# Side-chain swaps in a nanobody against a rhodanese-like protein

The target is a rhodanese-like domain-containing protein from a Saprospiraceae bacterium.

Target sequence: MRFLFSFFIIFVLFSCKNNVADTVITDQHQQSERQITTNEPITKNIEADEAKKMLESNPDIMVLDVRTPEETNQGILQKAIIIDIYDPGFNAKIDQLDKEKTYIVYCAAGGRSATACQMMTEKGFKKLYNLSGGYRAWNK

Starting nanobody, numbered sequentially along the chain: QVQLVESGGGLVQVGGSLRLSCVVSGSISGHNLVGWYRQAPGKRREMVADINSDGIADYAGSVKGRFTISRDNAKKTSYLQMNNVKPEDTGVYYCRLLGRPHYWGQGTQVTVSS

Predicted complex (target, then binder):
Amino acid sequence: MRFLFSFFIIFVLFSCKNNVADTVITDQHQQSERQITTNEPITKNIEADEAKKMLESNPDIMVLDVRTPEETNQGILQKAIIIDIYDPGFNAKIDQLDKEKTYIVYCAAGGRSATACQMMTEKGFKKLYNLSGGYRAWNK
Amino acid sequence: QVQLVESGGGLVQVGGSLRLSCVVSGSISGHNLVGWYRQAPGKRREMVADINSDGIADYAGSVKGRFTISRDNAKKTSYLQMNNVKPEDTGVYYCRLLGRPHYWGQGTQVTVSS
């Protein structure tokens, strides 16, 4: 009856699965990714539901629409600042914004606004959120 | 030193298809925005479509559902597939890369004939 206790149960608790290696690799990948970007990171992408919650909880968050006039004439997010990324004056208009505030930046689908976020990061903006799926996702 | 060269323009019949290409040469940022613009005679240059480095595309309402923008980052090439073309699609098509100032190609003529 002695062998039932000791060896089998203890070694089965060797669920030292190789998950440690996966966890370490995952952490290194995350750190490497952040370090590889070398500049201040683009703050992050957010989905429409998260953005709605953020705006409800913090009314000081600014909303920036970087779409064309043809698009914005058909509707904008509430109280959005409108600065078309293709406007020759885009950089000058962005420079007038308060860089210490938090911005949710959007376009129709999220591509232009991701580029705008990168440009704004280079100008020293502190907190930027790119709205994934843009105006289209917001109205769904 | 960035240069953009468009190709694939020409004569196409109403309802036909045409594919434009834009090759970007020189050193470009990994975060870039490539677009297609067009200018009809006597009109201002207007956006047709754009696509970012992650493949997220946007279209002007007048071409949505008929045109498709794509890109091959390894070849530094953008494509505009034009399907079901209409006479109003006639014009010079320009490739553009967002920059300071923006980089433009020389343009390629598209003529839609009936």

All structures and binding effects here are computed predictions, not experimental findings.

## Step 1: Leu33→Tyr, Asn52→Ile, Leu98→Ile

This variant is predicted to behave as a compromised binder. In the starting design, our first baseline, Leu33 (CDR1) rests against target Tyr86 and Arg112, Asn52 (CDR2) against target Gly111, and Leu98 (CDR3) against target Ile85 and Tyr86. The variant has no reliable pose, and no single swap can be blamed.

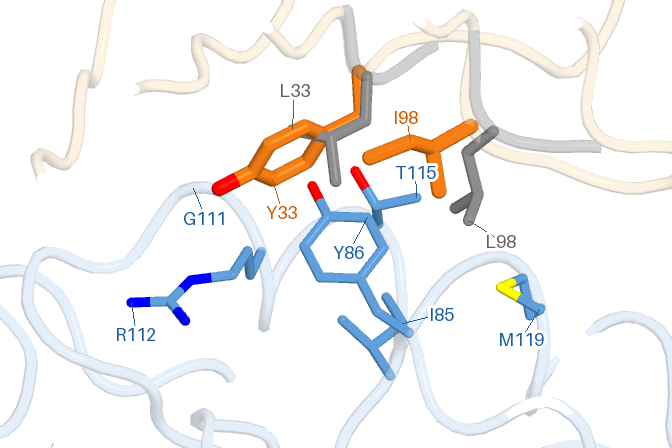
Leu33→Tyr and Leu98→Ile overlaid on the baseline pose near target Ile85, Tyr86 and Arg112, with old side chains gray, new ones orange and target residues blue. Here and below, any dashes link polar atoms that lie close in one sampled model; only those that persist from model to model count as bonds in the text.

## Step 2: Asp50→Glu, Arg96→His, Leu98→Asp

Predicted affinity decreases relative to the baseline. Asp50 (CDR2) and Arg96 (CDR3) both hydrogen-bond to target Tyr86, and Asp50 forms a salt bridge with target Arg112. The new placement is uncertain, but altering both polar partners while putting a charge at hydrophobic position 98 may disrupt this patch.

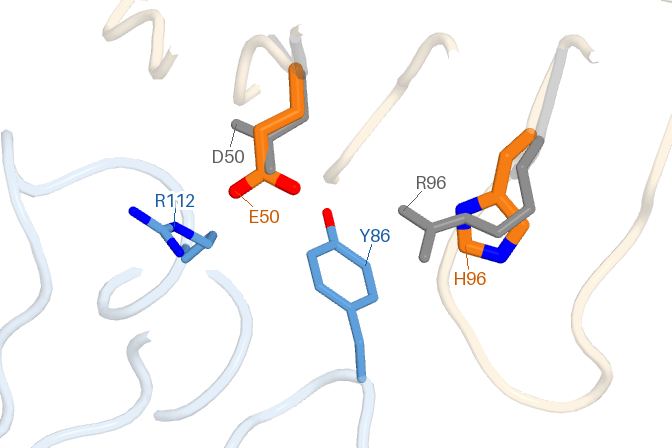
Asp50→Glu and Arg96→His overlaid on the baseline pose beside target Tyr86 and Arg112.

## Step 3: Leu33→Asp

This swap likely makes the nanobody a looser binder. Aspartate might in principle pair with target Arg112, but no dependable pose emerges. Leucine's nonpolar contact with that arginine and target Tyr86 is probably worth more than an added charge.

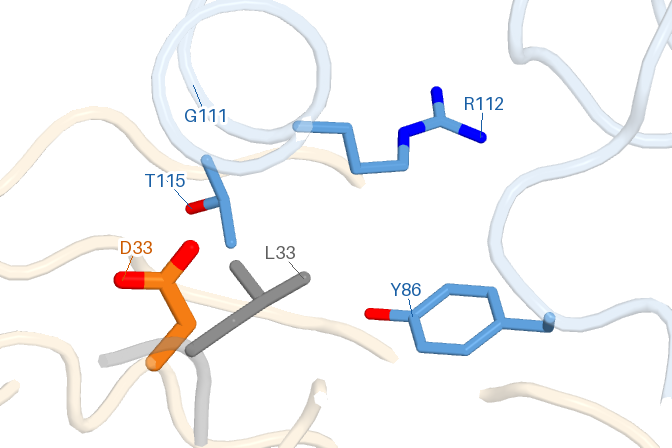
Leu33→Asp overlaid on the baseline pose near target Tyr86 and Arg112.

## Step 4: Asp58→Glu

The nanobody ends up binding worse in the prediction. Asp58 (CDR2) forms salt bridges with target Arg112 and Arg136, but also lies near the like-charged target Glu71. Glutamate's extra carbon may misplace the charge, although the pose is too uncertain to tell.

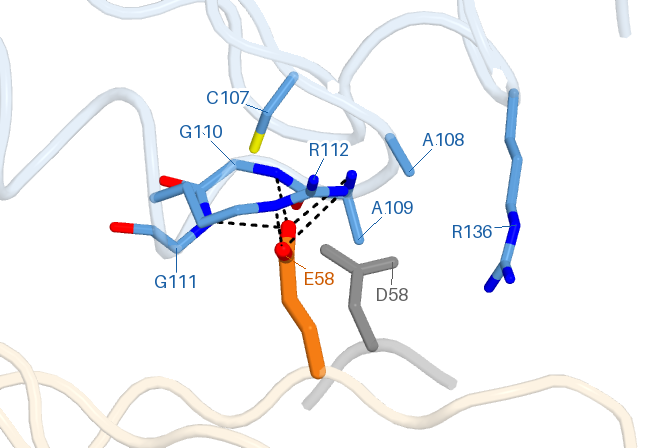
Asp58→Glu near target Arg112 and Arg136.

## Step 5: Asp58→Tyr, Arg96→Phe, Arg100→Thr

This variant is modelled as an improved binder and becomes the baseline. Tyr58 gives up the salt bridges, hydrogen-bonds to target Glu71, and lies against target Ala108 and Arg112. Phe96 keeps contact with target Tyr86 without arginine's hydrogen bond. Thr100 (CDR3) removes a positive charge near target Lys123.

The pose shifts. Framework Met47 reaches target Tyr86, Leu33 trades that tyrosine for target Thr115, and the Gly99 backbone bonds to target Asn91, while Asp50 loses its salt bridge. Relief of like-charge repulsion plausibly helps, but the swaps share the credit.

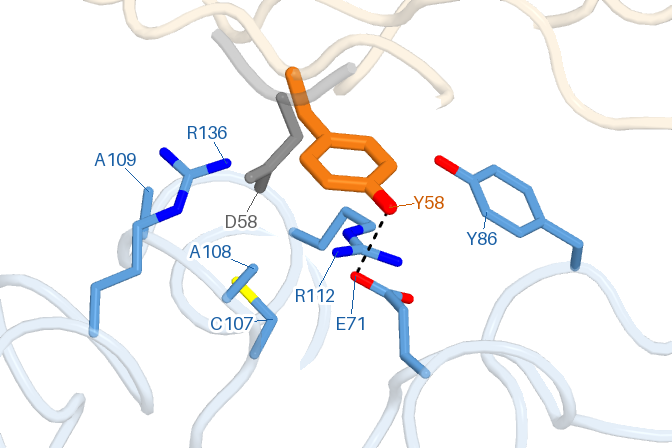
Asp58→Tyr among target Glu71, Ala108, Arg112 and Arg136.

## Step 6: Gly30→Arg, Asn32→Leu, His102→Leu

Computed affinity increases, and all three swaps are carried forward. In CDR1, Arg30 forms a salt bridge with target Glu122 where glycine had no lasting contact, and Leu32 settles onto target Thr115, which asparagine only brushed. In CDR3, Leu102 just grazes target Tyr86, giving up histidine's hydrogen bond to the target Ile85 backbone and its contacts with target Phe90 and Met119.

Leu33 regains target Tyr86 and Asp50 its salt bridge, while Leu98 leaves that tyrosine and Gly99 loses its bond. The gains apparently outweigh the losses.

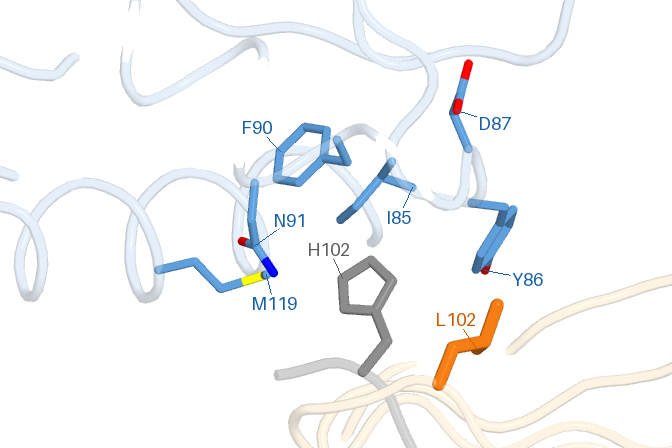
His102→Leu near target Ile85, Tyr86, Phe90 and Met119.

## Step 7: Asn52→Leu, Ile56→Phe, Tyr59→Asp

These CDR2 swaps likely make a much looser binder. Asn52 hydrogen-bonds to the backbone of target Gly111, Ile56 lies against that glycine, and Tyr59 skims target Arg136. The variant cannot be placed reliably. Leucine's side chain cannot make asparagine's bond, and phenylalanine may crowd the site.

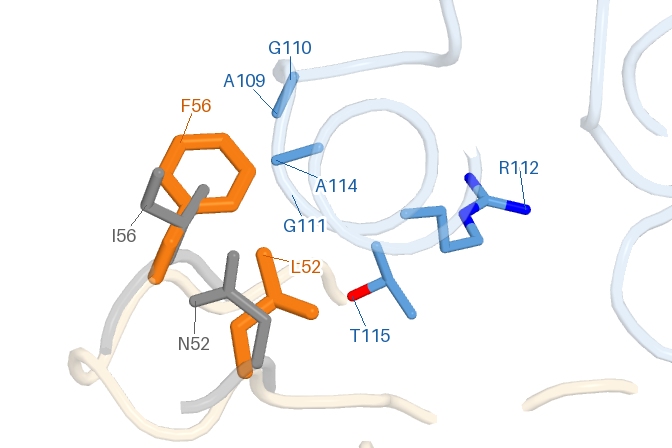
Asn52→Leu and Ile56→Phe overlaid on the baseline pose around target Gly111.

## Step 8: Leu33→Phe, Phe96→Leu, Leu102→Phe

The nanobody is expected to end up binding far worse. All three original residues meet target Tyr86, Leu102 only faintly. The replacements remain hydrophobic, yet no convincing pose results, suggesting that shape matters here as well.

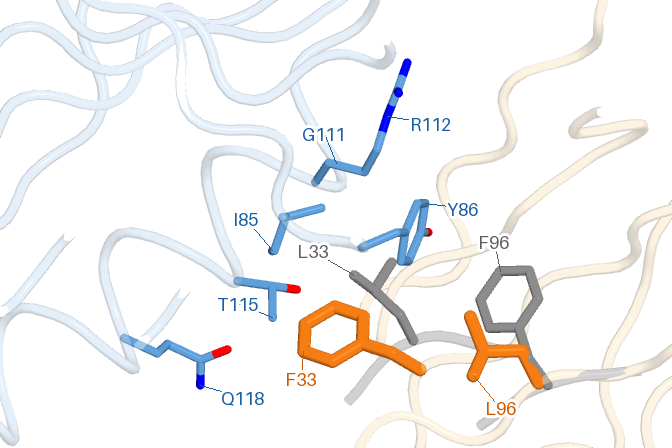
Leu33→Phe and Phe96→Leu overlaid on the baseline pose near target Tyr86, Arg112 and Thr115.

## Step 9: Tyr58→His, Tyr59→Asn, Leu98→Ile

This variant is predicted to be a severely compromised binder. Histidine may be too short to reproduce Tyr58's bond to target Glu71, and isoleucine's branching may disturb Leu98's fit on target Ile85. Without a trustworthy pose, both remain guesses.

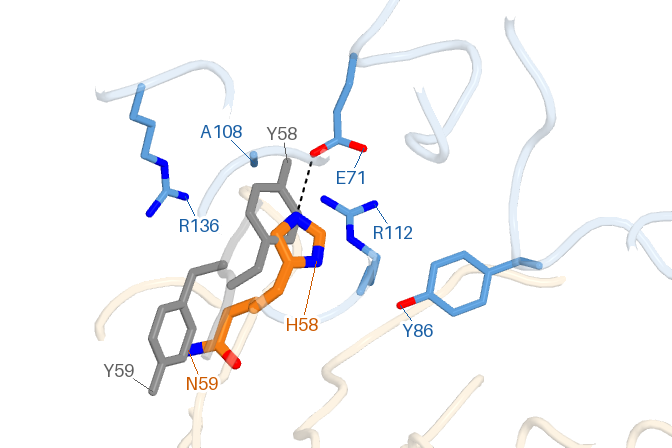
Tyr58→His and Tyr59→Asn near target Glu71, Ala108 and Arg136.

## Step 10: Thr100→Gly

Modelled affinity increases, so Gly100 joins the baseline. Threonine has no persistent target contact, and glycine only brushes target Asn91. The contacts do not explain the gain; glycine may let CDR3 bend more comfortably.

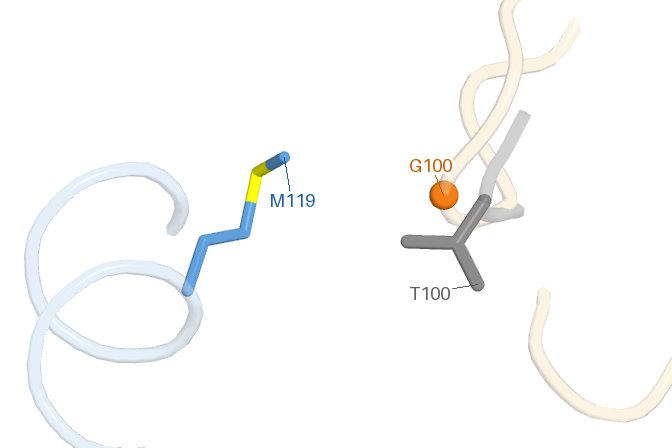
Thr100→Gly with target Met119.

## Step 11: Leu33→Asp

On this baseline, the swap likely gives a far looser binder. Leu33 now touches target Tyr86, Arg112 and Thr115, and aspartate again yields no dependable pose. Shielding a carboxylate from water here is probably costly.

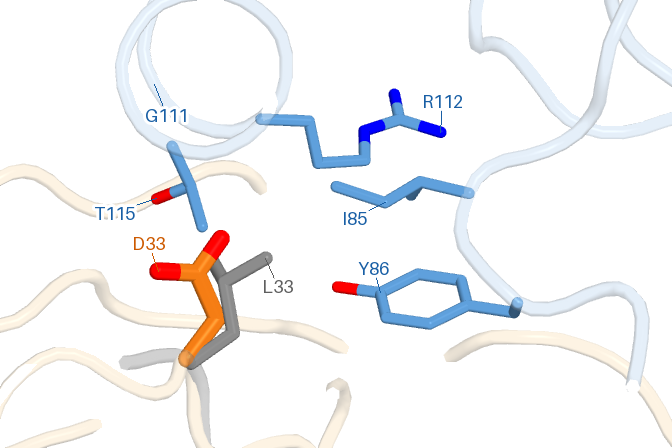
Leu33→Asp overlaid on the baseline pose near target Tyr86, Arg112 and Thr115.

## Step 12: Asn52→Tyr, Tyr58→Trp, Gly100→Thr

Here the nanobody ends up with much worse predicted binding, and its placement is unresolved. Larger side chains replace those bonding to target Gly111 and Glu71 and may not fit. The variant also undoes the favorable swap of step 10.

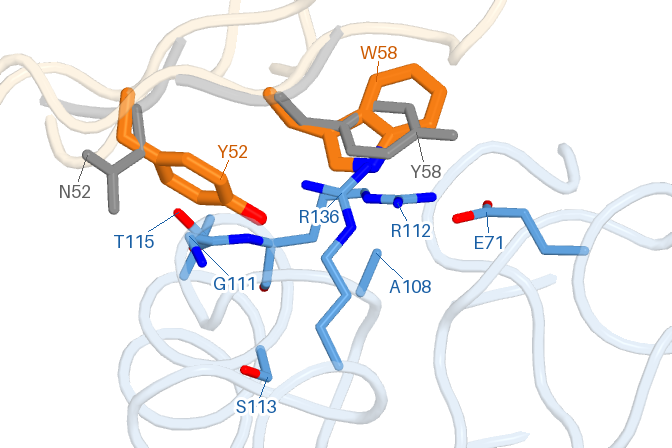
Asn52→Tyr and Tyr58→Trp overlaid on the baseline pose near target Glu71, Gly111 and Arg112.

## Step 13: Tyr59→Glu

This variant is computed to be an improved binder and becomes the baseline. Tyrosine only skims target Arg136, whereas Glu59 makes a backbone hydrogen bond to it. No salt bridge appears, so the benefit may lie in how the main chain sits.

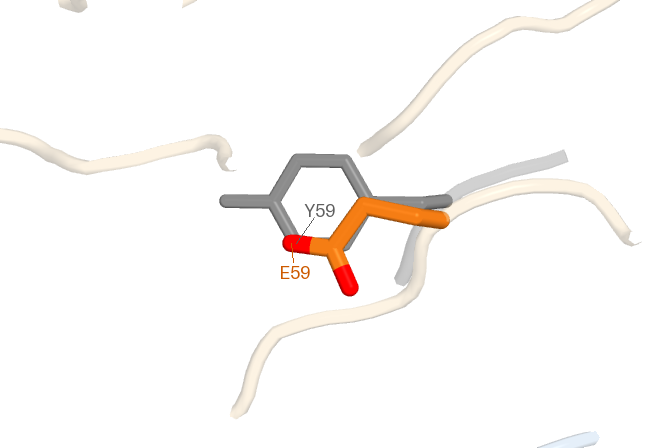
Tyr59→Glu, with no target residue close enough to draw.

## Step 14: Arg30→Ser, Tyr58→Asp, Glu59→Tyr

Predicted affinity decreases sharply. Ser30 loses the salt bridge to target Glu122, and Tyr59 the backbone bond to target Arg136. Asp58 recovers salt bridges with target Arg112 and Arg136, but forfeits tyrosine's bond to target Glu71 and its contacts with target Ala108 and Ala109. Met47 and Leu102 also leave target Tyr86. The restored charge pairs apparently cannot cover these losses.

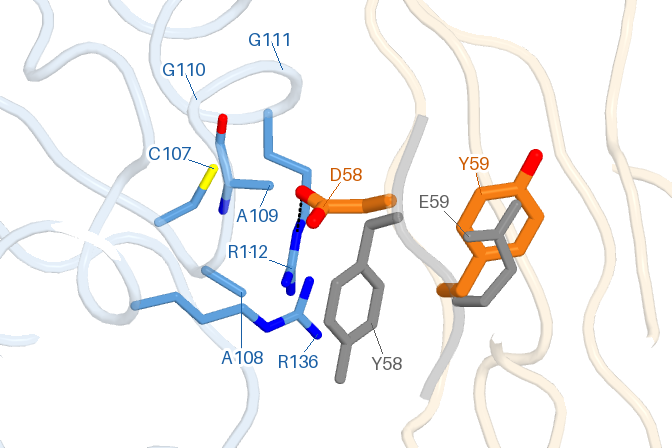
Tyr58→Asp and Glu59→Tyr near target Ala108, Ala109, Arg112 and Arg136.

## Step 15: Leu33→Tyr

This swap likely makes a much looser binder, with no credible pose. Tested alone, tyrosine fares poorly, as aspartate does. The space between target Tyr86, Arg112 and Thr115 seems to suit a medium-sized aliphatic side chain.

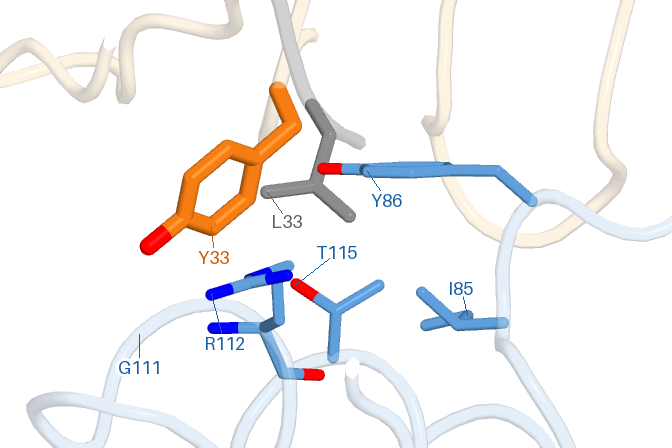
Leu33→Tyr overlaid on the baseline pose near target Tyr86, Arg112 and Thr115.

## Step 16: Glu59→Gln

The nanobody is expected to bind about as well as before, and the baseline keeps Glu59. Neutral glutamine preserves the backbone bond to target Arg136, which suggests that the negative charge is dispensable.

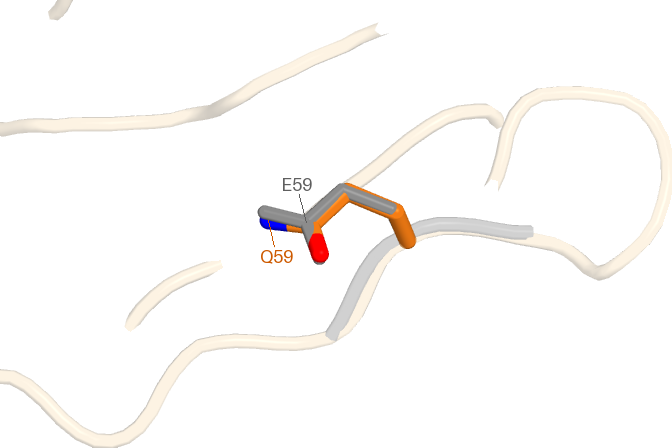
Glu59→Gln, with no target residue close enough to draw.

## Step 17: Leu32→Val

This variant is modelled as a compromised binder. Leu32 reaches target Thr115 and Met119, while the shorter valine holds neither. Leu33 also loses target Thr115, and Asn52 its bond to target Gly111. New contacts from His31 to target Gln118, and from Tyr37 and Leu98 to target Tyr86, do not appear to compensate.

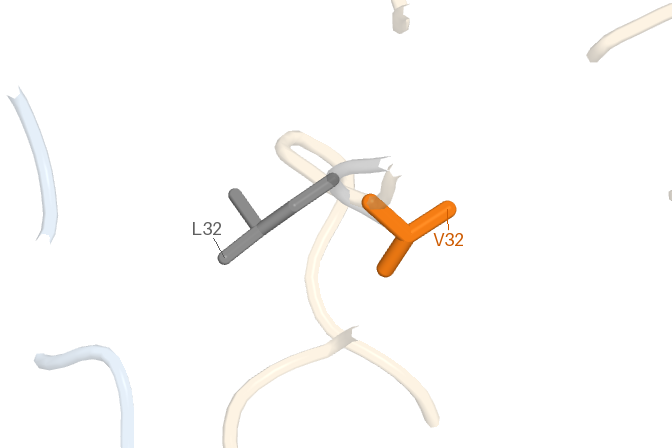
Leu32→Val with the old binder overlaid on the new pose and no target residue close enough to draw.

## Step 18: Tyr58→Trp, Glu59→Met, Phe96→Leu

Computed affinity decreases. Trp58 still hydrogen-bonds to target Glu71, but trades target Ala109 and Arg136 for contact with target Arg112. Met59 lacks the backbone bond to target Arg136. Leu96 stays on target Tyr86, while Leu102 slips off it. The cost cannot be assigned to one swap.

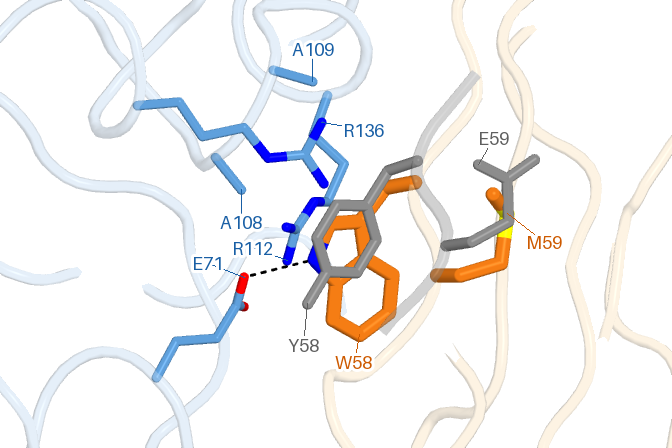
Tyr58→Trp and Glu59→Met near target Glu71, Ala108, Arg112 and Arg136.

## The resulting design

The best design is that of step 13, carrying Gly30→Arg, Asn32→Leu, Asp58→Tyr, Tyr59→Glu, Arg96→Phe, Arg100→Gly and His102→Leu. It is predicted to bind far better than the start, with a confidently modelled interface.

Final sequence: QVQLVESGGGLVQVGGSLRLSCVVSGSISRHLLVGWYRQAPGKRREMVADINSDGIAYEAGSVKGRFTISRDNAKKTSYLQMNNVKPEDTGVYYCFLLGGPLYWGQGTQVTVSS

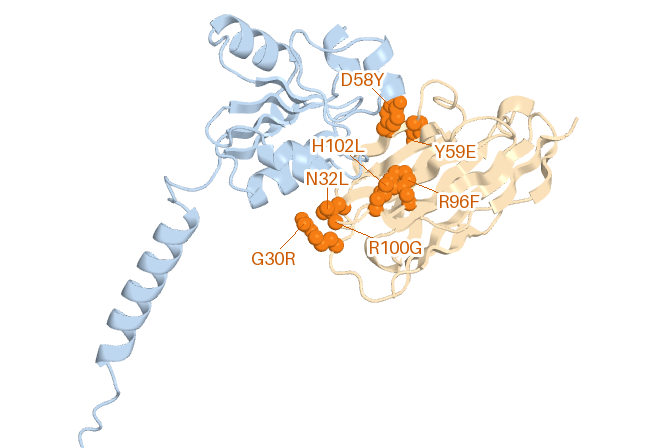
The final complex, with the target pale blue, the binder pale orange and side chains that differ from the start as orange spheres.

## What this target wants

The predictions favor hydrophobic cover around target Ile85 and Tyr86, supplied by the binder's Leu33, Met47, Phe96, Leu98 and Leu102. Leu33 has the clearest support from single swaps. Position 32 also prefers leucine, long enough to reach target Thr115 and Met119.

The favored polar contacts pair Asp50 with target Tyr86 and Arg112, Asn52 with the target Gly111 backbone (alongside nonpolar Ile56), Tyr58 with target Glu71, and Arg30 with target Glu122. These preferences rest on combined swaps and are less certain. Position 59 favors glutamate or glutamine, each making a backbone bond to target Arg136, and position 100 favors glycine over threonine.

The predictions argue against an acid or aromatic ring at 33, a shorter side chain at 32 and an acid at 58. More tentatively, they discourage replacing Asn52 with a hydrophobic or bulky residue.